# Editing an antibody against ubiquitin

The target, designated ubiquitin: MYINITVDLSRYQRKTLDLRVSDRQPVKQLIRTVWTIAGIQKAPRSGYWVRVENKEQMIRGFDILGDKRISDGDKLTVL

The starting antibody Fv, numbered sequentially along each chain: VH: QITLKESGPTLVKPTQTLTLTCTFSGFSVDEEGVEVSWIRQPPGKALEWLASIVWSDTQIYNPSLKSRLTVTKDTSKNQVVLTMTNMDPVDTATYYCARLLFDAFAYWGQGTLVTVSS VL: DIQMTQSPSSLSTSVGDRVTITCRASQDIDDFLAWYQQKPGKAPKLLIYDATSLHSGVASRFSGSGSGTDFTFTISSLQPEDVATYFCQQYFRGRSTFGQGTKLEIK

Folding the sequences together gives this model.
């Protein structure tokens, strides 16, 4: 299913993105999408690690968003 | 300059417990995004992943060996420690520690050969 | 566990030749696959991650392709320093397993 999430890119000096994405994709695919949209040239500093700020949860490149219960309104920070 | 170095005994008797230490330079084991794994390679055979520990202290074990393995972190010494119980001659291998990046093993220690024999 | 079947087990070829090594996964692993080089007495060196992405500092003659169950590693033009064992690793859902390796030699 599709979910509405917020992705914080302040560690990469970019504005926060509001995205509607499939919850069946892995985190590494989300990061690829975000990098393309934000025009970030450097590889992610910490690989594919992402913090779910409102849930105090960490997710990683091979995690599937929906399987980790990422849902509408979640706020993600790429590390 | 990221480096990892394994240390511990090179000879262990059957049934004894092996303790190996991985010491890091160029990063802190507590840094966000850091994950360290232990991998072994028996002579002439494929690599086998043993265990991983994440900066948040989450531990992940190979299910086939989980009852014999403990991985811990010592932040004050910038080290990760592997303990493997009930050693057997089939456990003779070179043991590596490695740091992950993009979920792959990007940085490796030089390895330490552990021989298990009477 | 996901089994990785690597072929060939050994390969002998000439400097300048194109080298191709394959790995097959026992189930769909998407693109969660890495390739490593290991020289005798040395730790493995990461060459390729995510099936196709070249790791930093790795020569451009190395490449990878594939997704799902069938993966290919290629050296476009073999160099003398490429004599090593090469192996794949899957990391689908974090449960890493490795291929048995391909020993690459120069005729």
């Amino acid at each position: 299913m599709y979910i509405n999430i917020t992705v914080d890119l302040s560690r990469y000096q970019r504005k926060t993105l509001d995205l509607r994405v499939s919850d069946r994709q892995p985190v590494k695919q989300l990061i690829r999408t975000v990098w393309t949209i934000a025009g970030i040239q450097k590889a992610p500093r910490s690989g594919y690690w992402v913090r779910v700020e409102n849930k105090e949860q960490m997710i990683r490149g091979f995690d599937i968003l929906g399987d980790k219960r990422i849902s509408d309104g979640d706020k993600l920070t790429v590390l | 300059q990221i480096t990892l170095k394994e240390s511990g005994p090179t000879l262990v008797k059957p049934t004894q417990t092996l303790t190996l230490t991985c010491t890091f330079s160029g990063f802190s084991v507590d840094e966000e995004g850091v994950e360290v794994s232990w991998i072994r390679q028996p002579p002439g055979k494929a690599l086998e992943w043993l265990a991983s520990i994440v900066w948040s202290d989450t531990q992940i074990y190979n299910p086939s060996l989980k009852s014999r393995l403990t991985v811990t972190k010592d932040t004050s010494k910038n080290q990760v420690v592997l303990t493997m119980t009930n050693m057997d001659p089939v456990d003779t291998a070179t043991y590596y520690c490695a740091r992950l990046l993009f979920d792959a093993f990007a940085y490796w220690g030089q390895g330490t050969l552990v021989t298990v024999s009477s | 566990d996901i089994q990785m079947t690597q072929s060939p087990s050994s390969l002998s070829t000439s400097v300048g030749d194109r080298v191709t090594i394959t790995c097959r996964a026992s189930q769909d692993i998407d693109d969660f696959l890495a390739w490593y080089q290991q020289k005798p007495g040395k730790a493995p060196k990461l060459l390729i991650y995510d099936a196709t992405s070249l790791h930093s500092g790795v020569a451009s003659r190395f490449s990878g392709s594939g997704s799902g169950t069938d993966f290919t590693f290629t050296i476009s033009s073999l160099q003398p320093e490429d004599v090593a064992t090469y192996f794949c690793q899957q990391y689908f859902r974090g449960r890493s397993t490795f291929g048995q390796g391909t020993k690459l030699e120069i005729k």

All structures here are computer models, and every effect on binding is predicted from them rather than measured.

## Heavy D103E and light F32Q

This mutant is predicted to bind worse than the starting design, our first template. Heavy Glu103 keeps the salt bridge to target Arg60, but its hydrogen bond moves from the backbone of target Phe62 to Gly61. Light Phe32 lies against target Pro26, Lys28 and Phe62, whereas glutamine only grazes the latter two. Lost aromatic packing is a plausible cost, though either edit could be responsible.

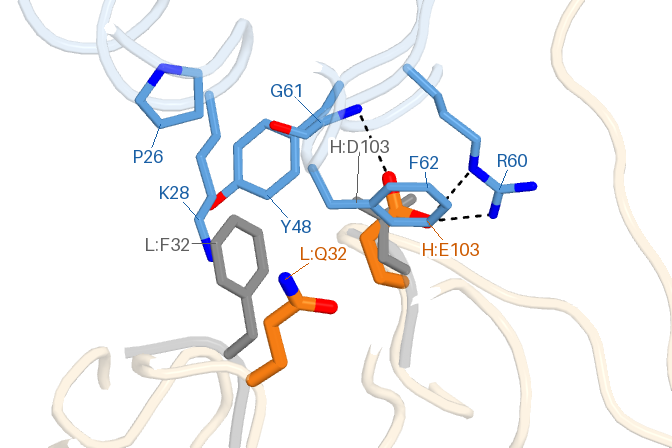
Heavy D103E and light F32Q, with old side chains gray, new ones orange, and target residues including Pro26, Arg60 and Phe62 blue. In every panel, a dashed line is a polar contact in that particular model; some don't hold up in repeat predictions, and the text doesn't count them.

## Light D50W

The result is a large predicted loss. Light Asp50 forms salt bridges with target Lys28 and Arg32 and a hydrogen bond with target Tyr48. With tryptophan, no reliable binding arrangement emerges. A bulky, uncharged ring probably suits this positive patch poorly.

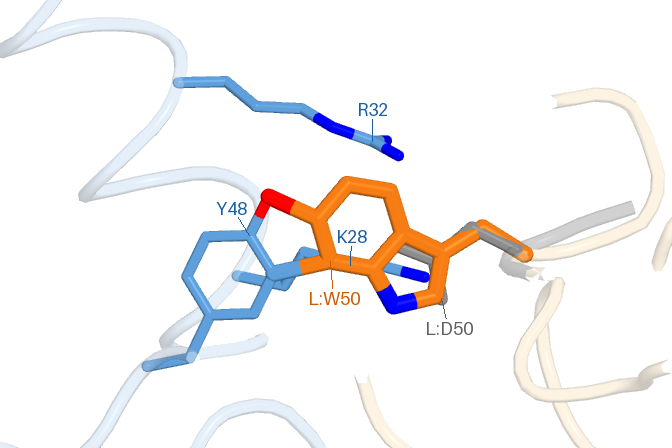
Light D50W beside target Lys28, Arg32 and Tyr48.

## Heavy F102Y and heavy D103Q

Together these edits are predicted to weaken binding. Heavy Tyr102 keeps the ring against target Gly47 and Tyr48 and adds a hydrogen bond to the backbone of target Pro44. Heavy Gln103 bonds to the backbone of target Gly61 and Phe62 but gives up the salt bridge to target Arg60. The lost charge may outweigh the added hydrogen bonds.

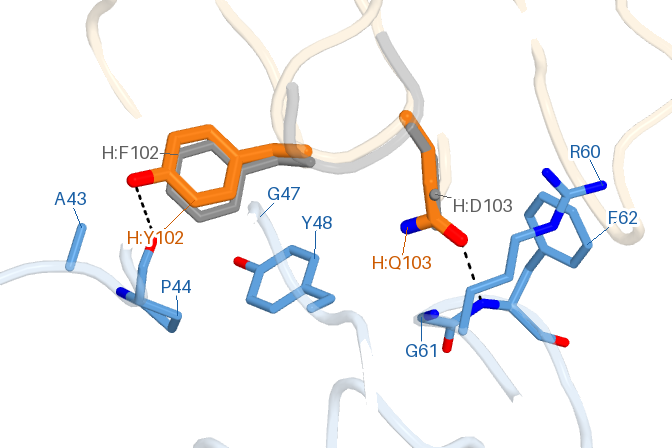
Heavy F102Y and D103Q with target Pro44, Tyr48, Arg60 and Phe62.

## Heavy F102I and light R93W

This pair is predicted to bind far worse, and the complex cannot be modelled with confidence. It removes both the heavy-chain ring resting on target Pro44, Gly47 and Tyr48 and the light-chain charge paired with target Asp67. Either loss could matter.

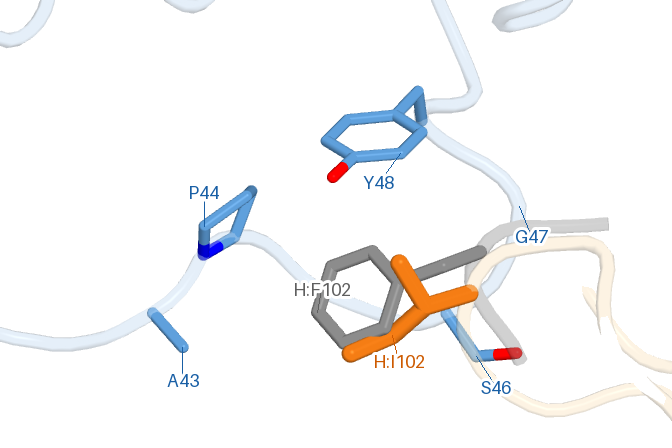
Heavy F102I near target Pro44, Gly47 and Tyr48.

## Heavy L101Y and light F92Y

Here there is a predicted gain, and both edits enter the template. Heavy Leu101 only brushes target Ser46 and Gly47; tyrosine packs against them and hydrogen-bonds to the backbone of target Pro44. Light residue 92 makes no consistent contact before or after. The contacts suggest the heavy edit helps, but it is not tested alone.

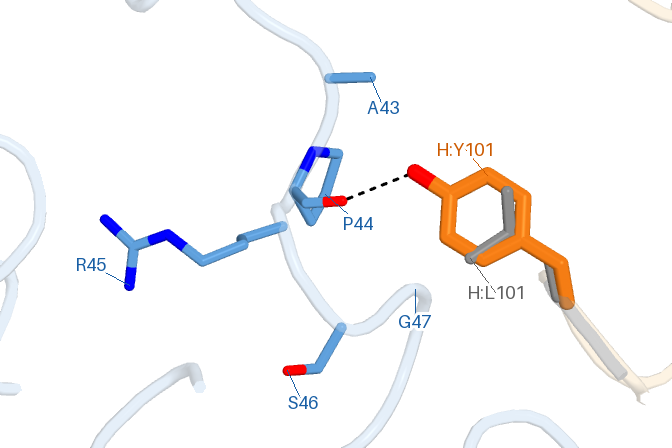
Heavy L101Y alongside target Pro44, Ser46 and Gly47.

## Heavy V54A and light D50E

These edits are predicted to strengthen binding, and both are carried forward. Heavy Ala54 still touches target Trp49, while light Glu50 preserves the bonds to target Lys28, Arg32 and Tyr48.

Elsewhere, heavy Glu32, Ser56 and Ile60 gain contacts with target Ser46, Met58 and Phe62, respectively, and heavy Tyr101 loses its new ones. Shortening one side chain and lengthening another may let the interface settle differently, with neither edit's share known.

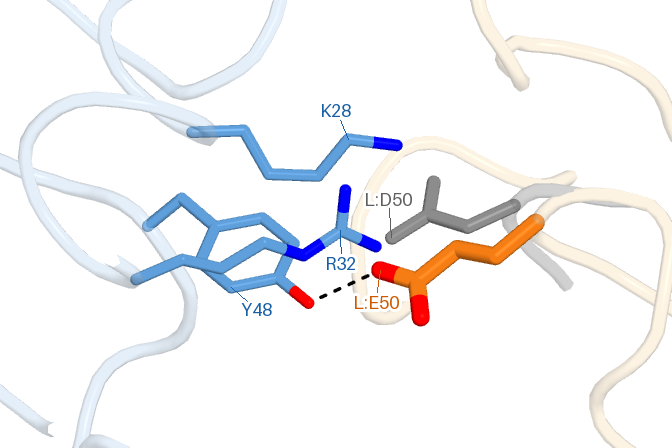
Light D50E with target Lys28, Arg32 and Tyr48.

## Heavy D103Y and light D30K

The combination is predicted to be deleterious. Heavy Tyr103 trades aspartate's hydrogen bond to the backbone of target Phe62 for bonds to Gly47 and Gly61, and light Lys30 makes firmer contact with target Pro26. However, heavy Glu32 and Gly33 lose their hydrogen bonds to target Ser46 and Trp49. New local contacts may come at the expense of fit elsewhere.

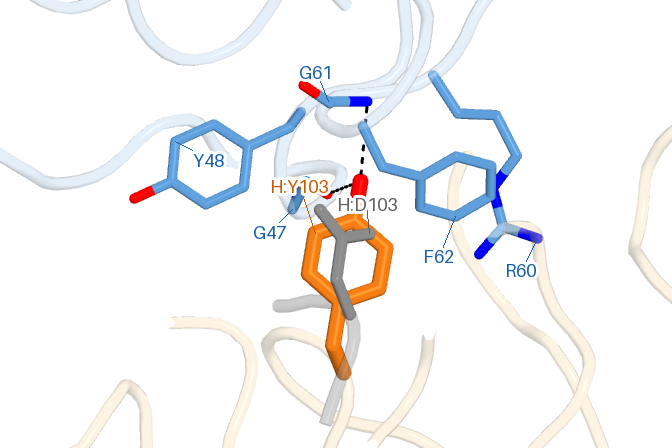
Heavy D103Y among target Gly47, Tyr48, Gly61 and Phe62.

## Heavy S56P and light G94L

A large predicted loss follows, with no dependable model of the complex. In the template, heavy Ser56 touches target Met58 and light Gly94 skims target Phe62. Proline restricts the backbone, and replacing glycine adds bulk and removes flexibility, so either edit might distort its loop.

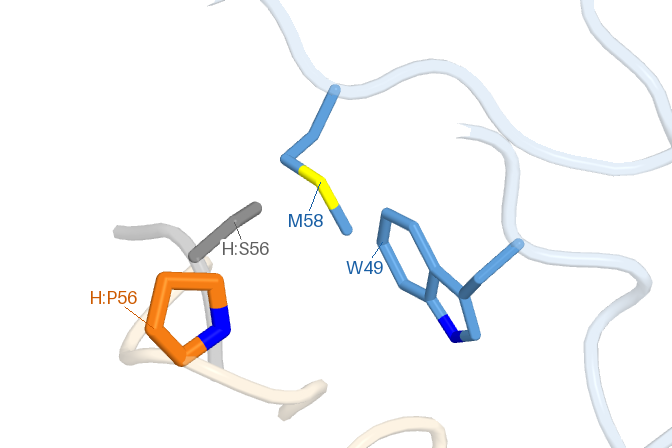
Heavy S56P near target Trp49 and Met58.

## Heavy E32Y and light G94I

This mutant is predicted to bind much worse, and its placement on the target is uncertain. Tyrosine cannot reproduce the salt bridge from heavy Glu32 to target Arg11. Yet both mutants that replace light Gly94 fare badly, so crowding there is also plausible.

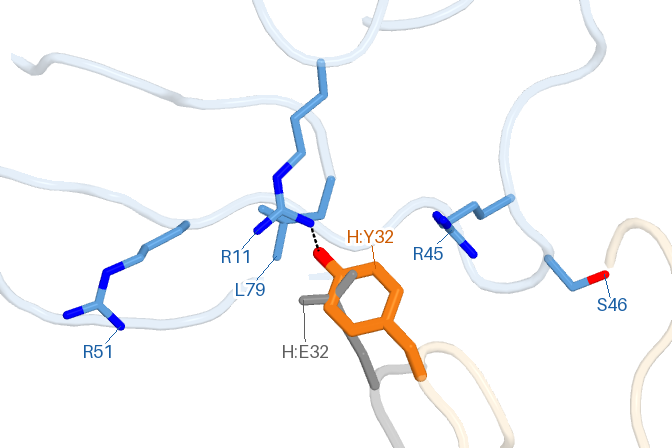
Heavy E32Y with target Arg11, Ser46, Arg51 and Leu79.

## Light R93N

On its own, this edit is predicted to weaken binding greatly. Light Arg93 forms a salt bridge with target Asp67, lies against Ile64 and shares a backbone hydrogen bond with Phe62. Asparagine retains only a faint touch on target Phe62. It probably lacks both the reach and the charge that this site favors.

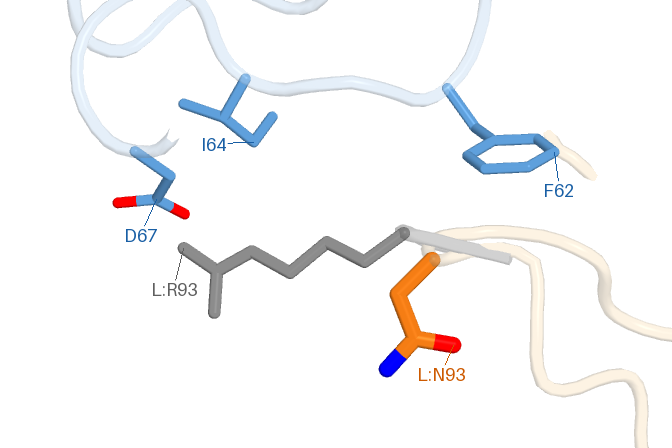
Light R93N beside target Phe62, Ile64 and Asp67.

## Light R93Y

Tyrosine also brings a large predicted loss. Although bigger than asparagine, it loses the same contacts and hardly meets target Phe62. Size alone therefore seems insufficient, which points to arginine's flexible, positively charged side chain. The earlier mutant containing light R93W fits this reading.

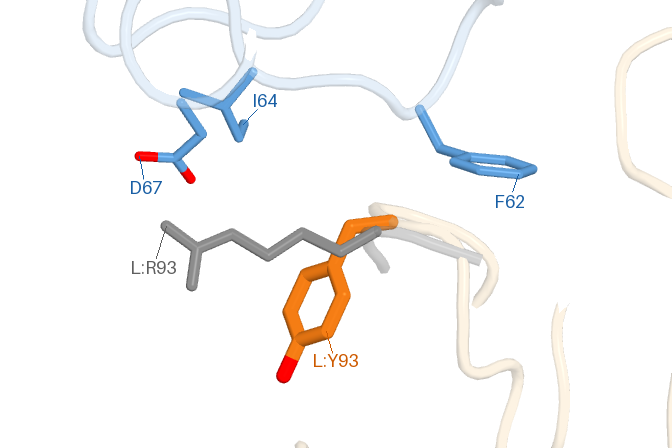
Light R93Y beside target Phe62, Ile64 and Asp67.

## Heavy I60R

This edit is predicted to be beneficial and joins the template. Like isoleucine, heavy Arg60 rests on target Phe62, but it also approaches target Arg60, where like charges should repel.

Meanwhile, heavy Asp103 regains its salt bridge to target Arg60, which the preceding template lacks, and two hydrogen bonds to the backbone of target Phe62 disappear. The restored bridge may compensate, but the contacts do not clearly explain the gain.

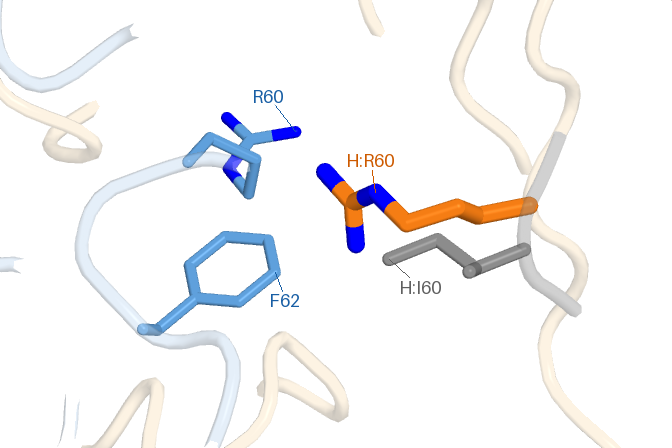
Heavy I60R next to target Arg60 and Phe62.

## Heavy F102Y

Made alone, this edit is predicted to be neutral, so the template keeps phenylalanine. Both rings cover target Gly47 and Tyr48. Tyrosine's extra hydrogen bond to the backbone of target Pro44 may only repay the cost of taking its hydroxyl out of water. This casts suspicion on heavy D103Q in the earlier pair, although the template has since changed.

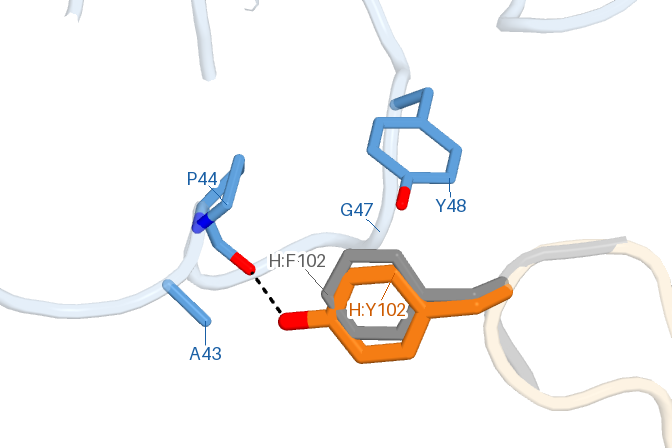
Heavy F102Y with target Ala43, Pro44, Gly47 and Tyr48.

## Heavy F102G

The glycine mutant is predicted to bind worse. Packing against target Pro44, Gly47 and Tyr48 shrinks to a marginal contact with Tyr48. Set beside the neutral tyrosine result, this suggests that the ring supplies the useful interaction.

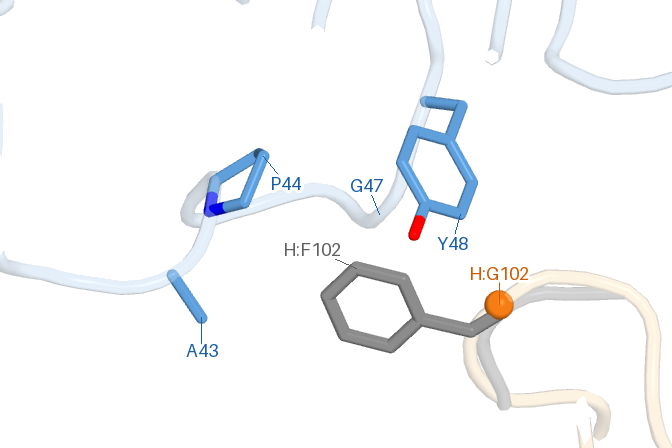
Heavy F102G with target Ala43, Pro44, Gly47 and Tyr48.

## Light Y91R

The outcome is a predicted loss. Arginine contacts target Phe62 more fully than light Tyr91 does, but places a positive charge near target Arg60. Heavy Asp103 also loses its contacts with both residues. Heavy I60R introduces a like charge too, so the difference may lie in whether the heavy Asp103 salt bridge forms.

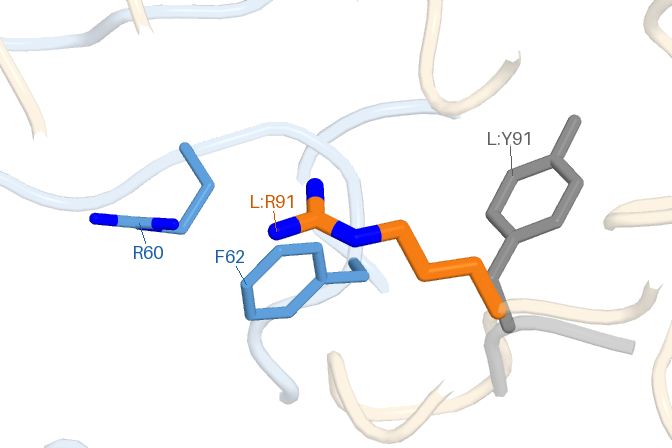
Light Y91R near target Arg60 and Phe62.

## Heavy E35F

This edit is predicted to be strongly deleterious. Heavy Glu35 forms a salt bridge with target Arg60, whereas the mutant yields no trustworthy bound structure. Phenylalanine probably deprives that arginine of a partner while crowding its surroundings.

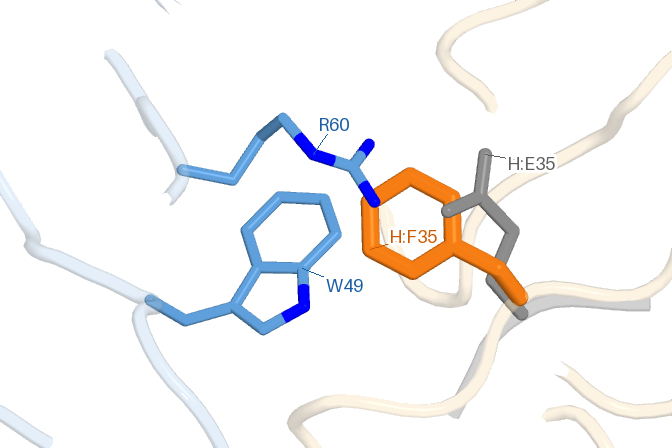
Heavy E35F laid onto the template's pose, with target Trp49 and Arg60.

## The final design

The best design carries heavy V54A, I60R and L101Y with light D50E and F92Y. Its interface is modelled with confidence, and it is predicted to bind far better than the starting antibody.

Its sequence: VH: QITLKESGPTLVKPTQTLTLTCTFSGFSVDEEGVEVSWIRQPPGKALEWLASIAWSDTQRYNPSLKSRLTVTKDTSKNQVVLTMTNMDPVDTATYYCARLYFDAFAYWGQGTLVTVSS VL: DIQMTQSPSSLSTSVGDRVTITCRASQDIDDFLAWYQQKPGKAPKLLIYEATSLHSGVASRFSGSGSGTDFTFTISSLQPEDVATYFCQQYYRGRSTFGQGTKLEIK

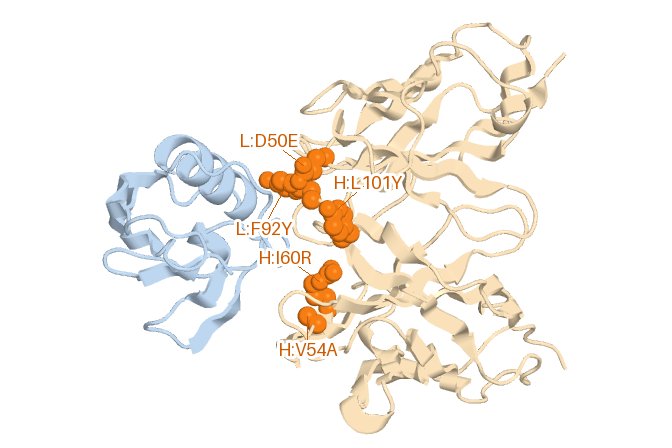
The whole final complex, with the target pale blue, the binder pale orange, and side chains that differ from the start as orange spheres.

## What this target wants from a binder

The predictions favor acidic side chains facing the target's positive residues. Light Asp31 and Glu50 meet target Lys28 and Arg32, heavy Glu35 and Asp103 meet target Arg60, and heavy Glu32 meets target Arg11 and Arg51. Light Arg93 supplies the opposite charge for target Asp67. Single edits give the clearest support at heavy 35, light 50 and light 93.

Around these charges, the models favor an aromatic ring at heavy 102, either phenylalanine or tyrosine, and arginine over isoleucine at heavy 60. Light Phe32 covers target Pro26 and Phe62, and heavy Trp55 covers target Trp49 and Met58, though neither contribution is isolated.

The predictions argue against replacing salt-bridging residues with uncharged ones, stripping the ring from heavy 102, or putting arginine at light 91. Proline at heavy 56 and bulk at light 94 also look risky, on the evidence of paired edits only.